The target, a phage head-tail adapter protein from Enterococcus: MNELTWDDEVTLLTDVYTEDKLGQPIKGTPKKEIVCCCKRPIGRSDHWAAGQNGIKLQQILIVHPYEYDGQATLIYEGEKLRVVDTYPINQEELELKCTQKIGDQNG

The starting binder, a 116-residue nanobody: QVQLVESGGGLVQPGGRLRLSCAASGFTGPPDYMQWYRQSPGTERELVAAIYRSGGSTDYGDSVKGRFTISRDNAKTTVYLEMNSLKPEDTATYYCSAFYRRSEYWGRGTQVTVSS

Computed backbone of the complex, before any changes:
């Protein structure tokens, strides 16, 4: 039950920006990297800590630290999520705490 | 065979409206997300809008926020882009894409021209 299996995947996104003729940034096609992950249940303390900053966590994912380059967004199970915090558990496990990027709440 | 076919493009005056459609076929389930991109000659593709599997989560490029709306009909696997208050700067080829089973699929595009 508490045994981690690396049988799930997450797509890590790096936003790519170019500029228009006026030097204004425009968002292009993101760089994508698919890596192995595990999901972790969101515990009461996780909800409490995120709630102190007005954030509702959607998902906690465990990835290998050496496969993560600090990407701020990712796709998991068809949803685009924002990484709001990370926590290194050990040399093999990095915790990504994720919320929805847009539209989880009205406004 | 997964296919995406865009339609609804055309010539419209500034301030006008258009509704683009992207008909998807060959999916055995809903894609993780579908998106609209646009590209003018000599530029890179620009994200216009995205809609994710839940249907409640959307994303828009800064230049189109408040003017464009993306929506989806899962029963038909069709994605729409409602474009209002069109400007000459919106002139581009508009492409539909879908991310499905670890792969990204693209349509051939539909031309939108905003000119007086």
């Amino acid at each position: 039950m508490n045994e981690l299996t690396w049988d799930d995947e997450v797509t890590l996104l790096t936003d790519v920006y170019t500029e228009d003729k006026l030097g204004q940034p425009i968002k292009g096609t993101p760089k994508k990297e698919i890596v192995c992950c595990c999901k972790r249940p969101i515990g009461r303390s996780d909800h409490w800590a995120a709630g102190q900053n007005g954030i509702k966590l959607q998902q906690i994912l465990i990835v290998h630290p050496y496969e993560y380059d600090g990407q701020a967004t990712l796709i998991y199970e068809g949803e685009k999520l924002r990484v709001v915090d990370t926590y290194p558990i050990n040399q093999e496990e990095l915790e990504l705490k994720c919320t929805q990027k847009i539209g989880d709440q009205n406004g | 065979q997964v296919q995406l076919v865009e339609s609804g493009g055309g010539l419209v005056q500034p301030g006008g409206r258009l509704r683009l459609s992207c008909a998807a076929s060959g999916f055995t389930g809903p894609p993780d997300y579908m998106q609209w991109y646009r590209q003018s000659p000599g530029t890179e593709r620009e994200l216009v809008a995205a809609i994710y599997r839940s249907g409640g989560s959307t994303d828009y490029g800064d230049s189109v926020k408040g003017r464009f709306t993306i929506s989806r009909d899962n029963a038909k696997t069709t994605v729409y882009l409602e474009m209002n208050s069109l400007k000459p700067e919106d002139t581009a080829t508009y492409y539909c894409s879908a991310f499905y089973r670890r792969s990204e699929y693209w349509g051939r595009g539909t031309q939108v021209t905003v000119s007086s």

The site spans several strands and loops of the target. The binder's CDR1 and CDR2 meet target I75 and the stretch from E77 to K80, CDR3 reaches target E9, K32 and I34, and the framework lies against target T18, I26, K27 and T29. Numbering is sequential along each chain, not by an antibody scheme, and every edit is to the binder. All structures and binding outcomes here are computed, not measured.

## Candidate 1

The edits are Y52Q/F99N. In CDR2, Y52 packs against target I75 and K80; in CDR3, F99 grazes target T11. True or false: this candidate binds less well than the starting design.

Prediction: True, far less well. No reliable pose emerges. Two aromatic rings become small amides, plausibly giving up useful packing. The starting sequence remains the working design.

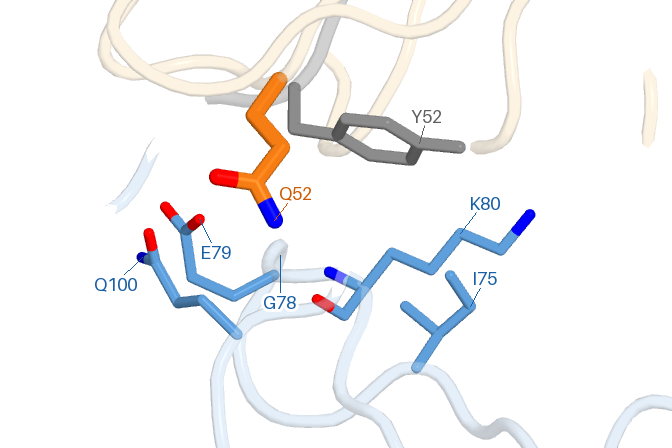
Y52Q, placed on the earlier pose near target I75 and K80, with the old side chain gray, the new one orange and target residues blue. Here and below, any dashes link polar atoms that lie close in one sampled model; the text goes by what most predictions agree on, which may be fewer bonds.

## Candidate 2

S54N/S57Q alters two CDR2 serines. S54 hydrogen-bonds to target E79, which S57 only brushes. How would you characterise the binding outcome?

Prediction: Improved binding. N54 hydrogen-bonds to the backbone of target E77, and its own backbone pairs with target G78. Q57 rests against target K80 and hydrogen-bonds to its backbone. The longer amides probably reach backbone groups that serine cannot, though their contributions cannot be separated. Both edits enter the working design.

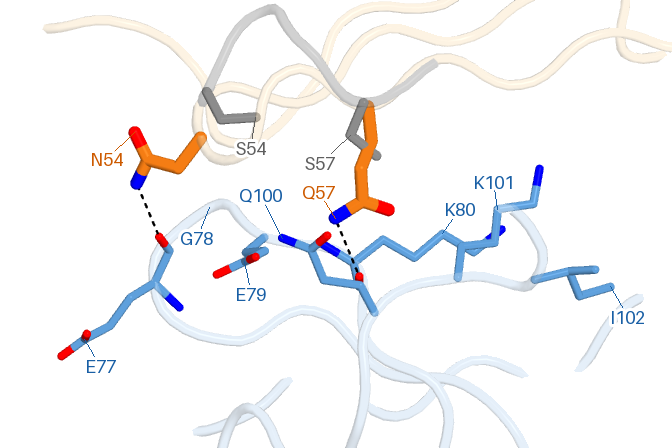
S54N/S57Q beside target E77, G78, E79 and K80.

## Candidate 3

In R53N/N54Y/Q57D, all three original residues hydrogen-bond to the target backbone: R53 and N54 at E77 and G78, and Q57 at K80. Is binding gained or reduced?

Prediction: Greatly reduced. The complex cannot be modelled with confidence. Changing all three may dismantle CDR2's hydrogen-bond network, and the edits are dropped.

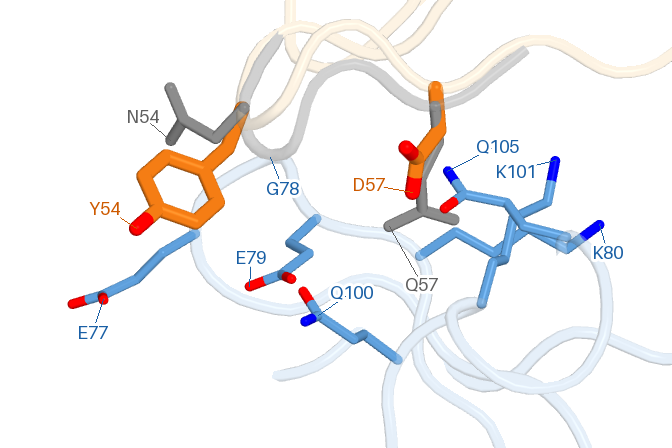
N54Y/Q57D near target E77, G78 and K80.

## Candidate 4

Y52F/R102V removes the hydroxyl from the ring lying on target I75 and K80. It also replaces CDR3's R102, which forms a salt bridge with target E9 and leans on I34. Would you expect this to destabilise the complex?

Prediction: Yes, severely, and no convincing pose remains. Phenylalanine keeps the ring, whereas valine cannot form a salt bridge, so R102V is the likelier cause, though it is not tested alone. Neither edit is kept.

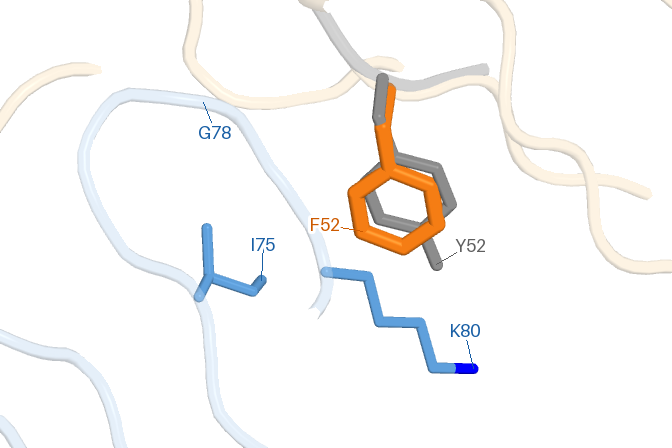
Y52F with target I75, G78 and K80.

## Candidate 5

Y33R/R53Q changes CDR1's Y33, which sits against target I75, and R53, which hydrogen-bonds to the backbone of target E77 and G78. Is the result a stronger or weaker binder?

Prediction: Much weaker, with no dependable pose. A charged side chain is probably a poor substitute for a ring against isoleucine, and glutamine may not reproduce R53's contacts. The working design stands.

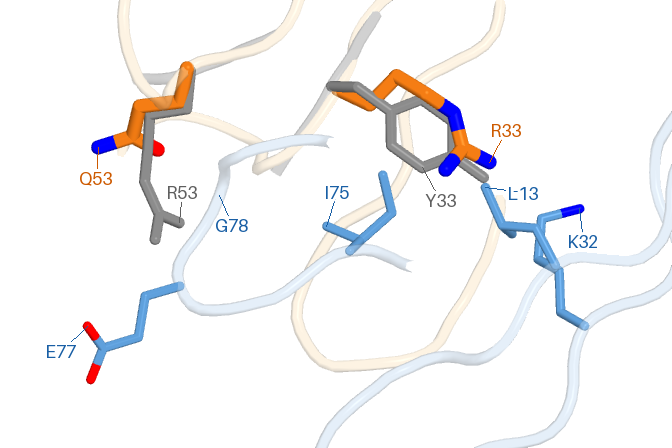
Y33R/R53Q, placed on the earlier pose near target I75, E77 and G78.

## Candidate 6

N54H/D59Y/R102L replaces N54, at the backbone of target E77 and G78, and two salt-bridging residues: CDR2's D59, paired with target K80, and R102, paired with target E9. What is the effect on binding?

Prediction: Strongly unfavourable. The binder's placement becomes uncertain. Neither tyrosine nor leucine supplies the missing charge, a likely reason for the loss. The edits are discarded.

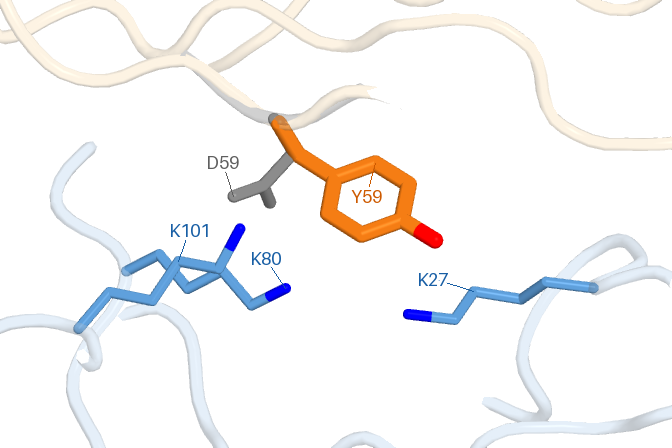
D59Y, placed on the earlier pose near target K27, K80 and K101.

## Candidate 7

Y52D/N54Y/E104S alters Y52's ring against target I75 and K80, N54's amide beside target E77, and CDR3's E104, which pairs with target K32. True or false: binding falls below that of the working design.

Prediction: True, far below. No trustworthy pose is found. Aspartate puts a charge beside hydrophobic target I75, and serine forfeits a salt bridge; either could be costly. Nothing carries forward.

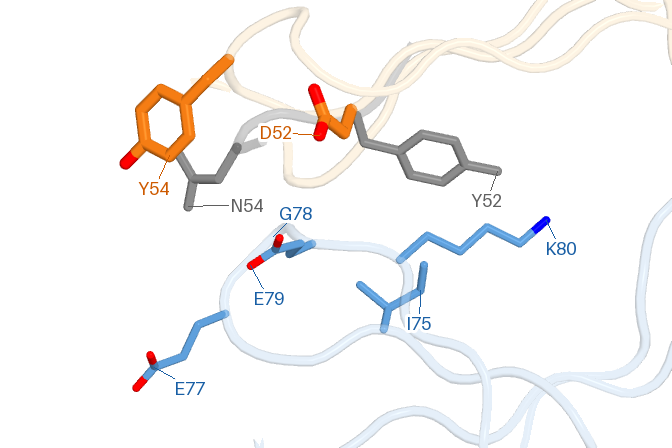
Y52D/N54Y, placed on the earlier pose near target I75, E77 and K80.

## Candidate 8

Y33R/Q57R introduces arginines where Y33 contacts target I75 and Q57 contacts target K80. How would you describe the binding outcome?

Prediction: Badly impaired binding. The binder adopts a different pose, with R33 forming a salt bridge to target E9 and R57 packing and hydrogen-bonding at target D7. The added positive charges may favour this acidic patch over the original partners. The working design is unchanged.

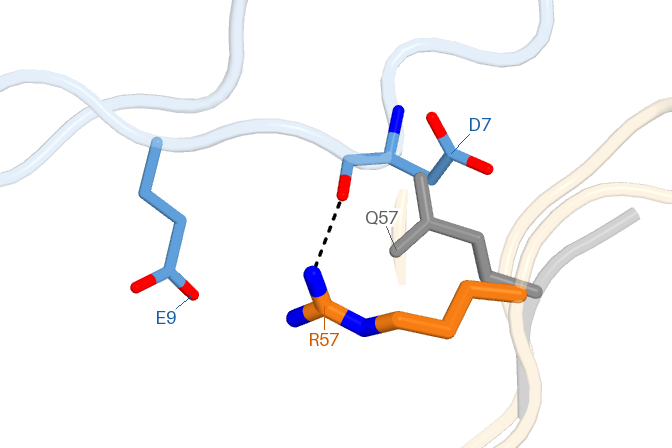
Q57R near target D7 and E9, with the old binder overlaid on the candidate's pose.

## Candidate 9

In Y33G/Y52W/G55N, both tyrosines touch target I75, while CDR2's G55 lightly contacts target E79 and Q100. Does binding rise or fall?

Prediction: It falls sharply, leaving no credible pose. Removing one ring and enlarging the other probably spoils the fit around target I75, and asparagine may crowd the glycine's position. The edits are set aside.

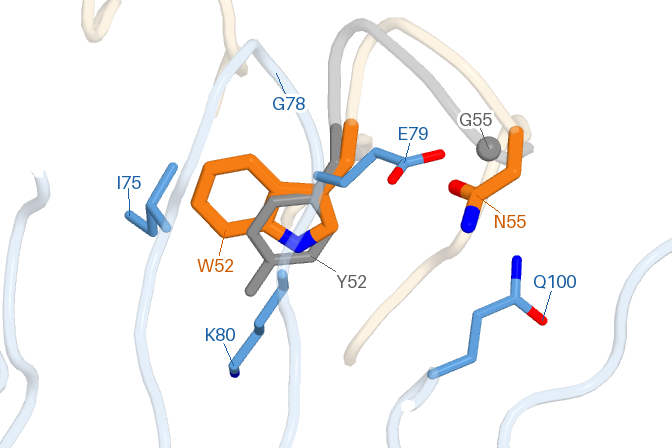
Y52W/G55N near target I75, E79, K80 and Q100.

## Candidate 10

D32N/R102T removes two charges: CDR1's D32, which lies against target I75, and R102, the partner of target E9. Would you expect a less stable complex?

Prediction: Yes, much less stable, without a well-defined pose. Asparagine roughly preserves aspartate's shape, so suspicion again falls on the loss of R102, although D32's charge could matter too. Neither edit stays.

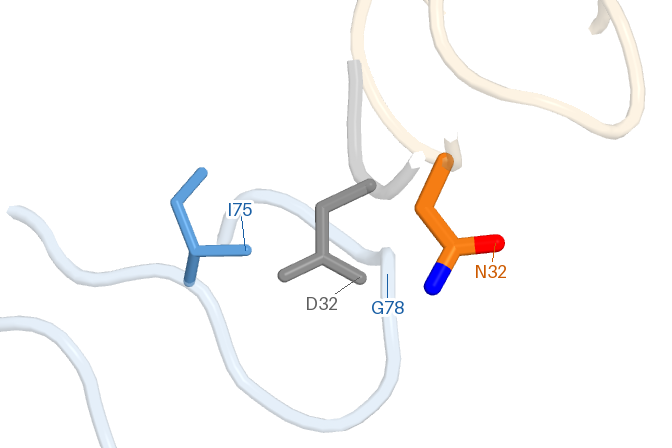
D32N, placed on the earlier pose near target I75 and G78.

## Candidate 11

Y52W/G55S/R102S changes Y52 at target I75 and K80, G55 near target E79 and Q100, and R102 at target E9 and I34. Would you call this a stronger or weaker binder?

Prediction: Far weaker. The modelling settles on no clear pose. Serine cannot reproduce R102's reach or charge, and the added bulk in CDR2 may compound the loss. The working design holds.

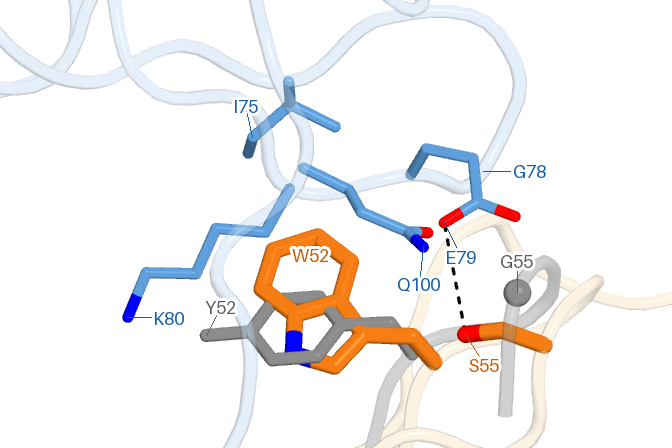
Y52W/G55S beside target I75, E79, K80 and Q100.

## Candidate 12

N54Y/Q57E replaces the amides that hydrogen-bond to the backbone of target E77 and K80. How is binding affected?

Prediction: Very unfavourably. Y54 packs against target E77 and G78 and keeps the backbone pairing with G78. E57 still touches target K80 and gains a salt bridge with target R82. The hydrogen bonds to the E77 and K80 backbone disappear, which may contribute, but the contacts do not fully explain so large a drop. The edits are dropped.

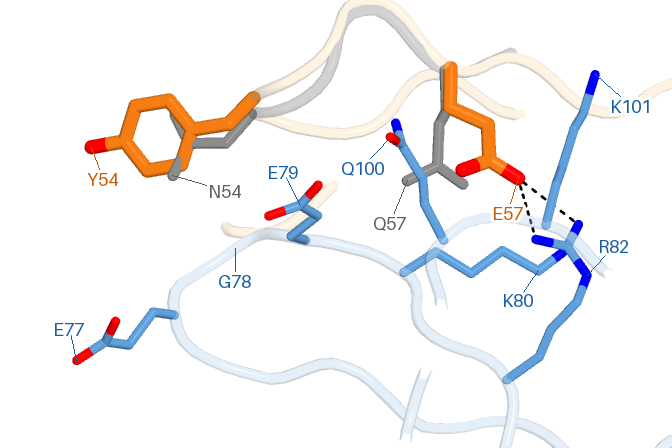
N54Y/Q57E with target E77, G78, K80 and R82.

## Candidate 13

D32T/N54R/Q57E alters D32 beside target I75, N54 at target E77 and G78, and Q57 at target K80. True or false: this candidate binds less well than the working design.

Prediction: True, by a wide margin, and the pose is unresolved. Every candidate with an acid at position 57 fares poorly, perhaps because target E79 is nearby, but other edits always accompany it. None of these three is retained.

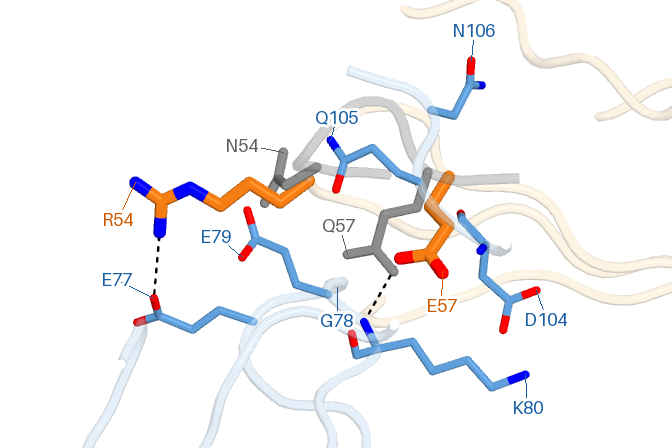
N54R/Q57E near target E77, E79 and K80.

## Candidate 14

The edits are N54K/T58I/F99Y. N54 hydrogen-bonds to the backbone of target E77 and G78, CDR2's T58 has no persistent contact, and F99 now rests on target T11 and K32. What binding outcome would you expect?

Prediction: Improved binding. K54 packs against target E77 and forms a salt bridge with it, keeping the backbone bond to G78. Y99 preserves the ring's packing and adds a hydrogen bond to target T11, while I58 just brushes target D104 and Q105. The new polar contacts plausibly account for the gain, though no edit is isolated. All three join the working design.

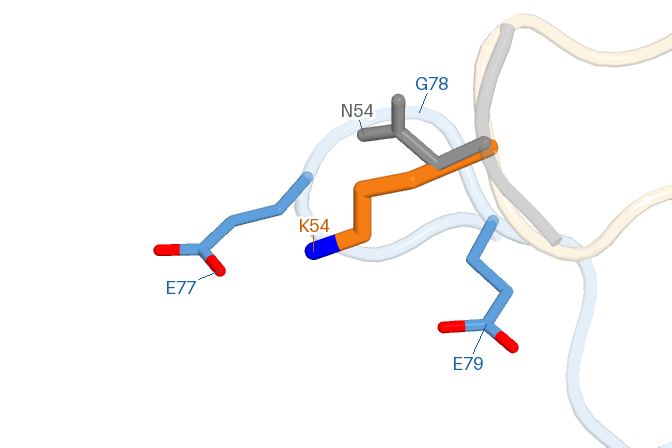
N54K beside target E77, G78 and E79.

## Candidate 15

G55R/I58T changes two residues with only glancing contacts, G55 with target E79 and Q100, and I58 with target D104 and Q105. Is binding gained or reduced?

Prediction: Greatly reduced. R55 forms a salt bridge with target E79 and a hydrogen bond with Q100, while T58 makes no lasting contact. However, K54 switches from target E77 to E79, and Y99 loses its packing on target T11. Since earlier working designs carried T58, the likelier cause is arginine disturbing the loop's fit. Neither edit is kept.

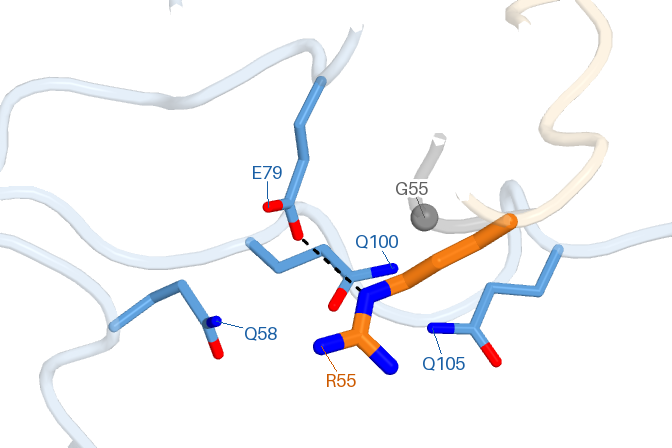
G55R with target E79, Q100 and Q105.

## Candidate 16

D32P/K54P/Y99S replaces D32 against target I75 and G78, K54 at target E77 and G78, and Y99 at target T11 and K32. Would you expect this to destabilise the complex?

Prediction: Yes, markedly, with no reliable pose. Proline lacks both lysine's charge and a backbone NH, and may distort either loop, while serine removes the ring at position 99. The edits are discarded.

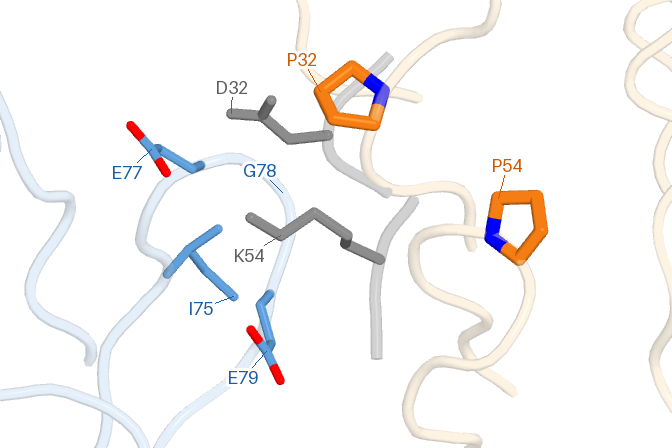
D32P/K54P, placed on the earlier pose near target I75, E77 and G78.

## What the target wants

The best design is candidate 14, which differs from the start by S54K/S57Q/T58I/F99Y. It is predicted to bind far better than the start, with moderate confidence in the modelled interface.

Its sequence: QVQLVESGGGLVQPGGRLRLSCAASGFTGPPDYMQWYRQSPGTERELVAAIYRKGGQIDYGDSVKGRFTISRDNAKTTVYLEMNSLKPEDTATYYCSAYYRRSEYWGRGTQVTVSS

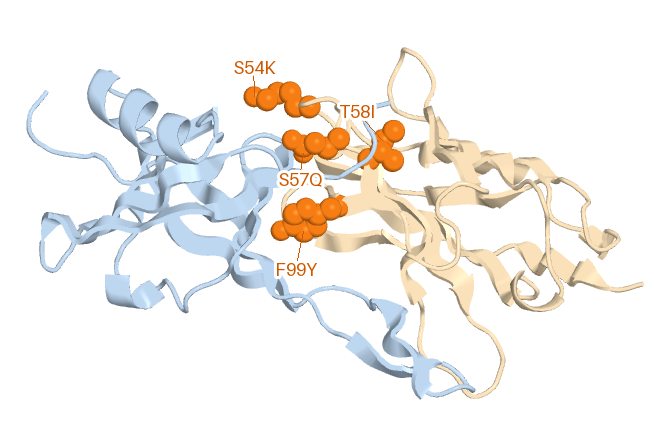
The final complex, with the target pale blue, the binder pale orange and the side chains that differ from the start as orange spheres.

Edits always come in groups, so preferences at single positions are inferences. The predictions favour tyrosines at binder positions 33 and 52 around target I75, with D32 alongside. Along target E77 to K80, they favour R53 for backbone hydrogen bonds, lysine at 54 for a salt bridge to E77, a small G55 and neutral glutamine at 57. Tyrosine at binder position 99 offers both packing and a hydrogen bond to target T11.

The favoured designs also keep three salt bridges, from binder D59, R102 and E104 to target K80, E9 and K32 respectively. Their unedited framework stays against target T18 and the I26 to T29 stretch.

The predictions argue against replacing R102 with a neutral residue, stripping the binder's aromatic rings, putting tyrosine or proline at 54, enlarging G55 or placing a charge at 57. A new salt bridge is not enough in itself: several candidates gain one while losing existing contacts, and are predicted to bind far worse.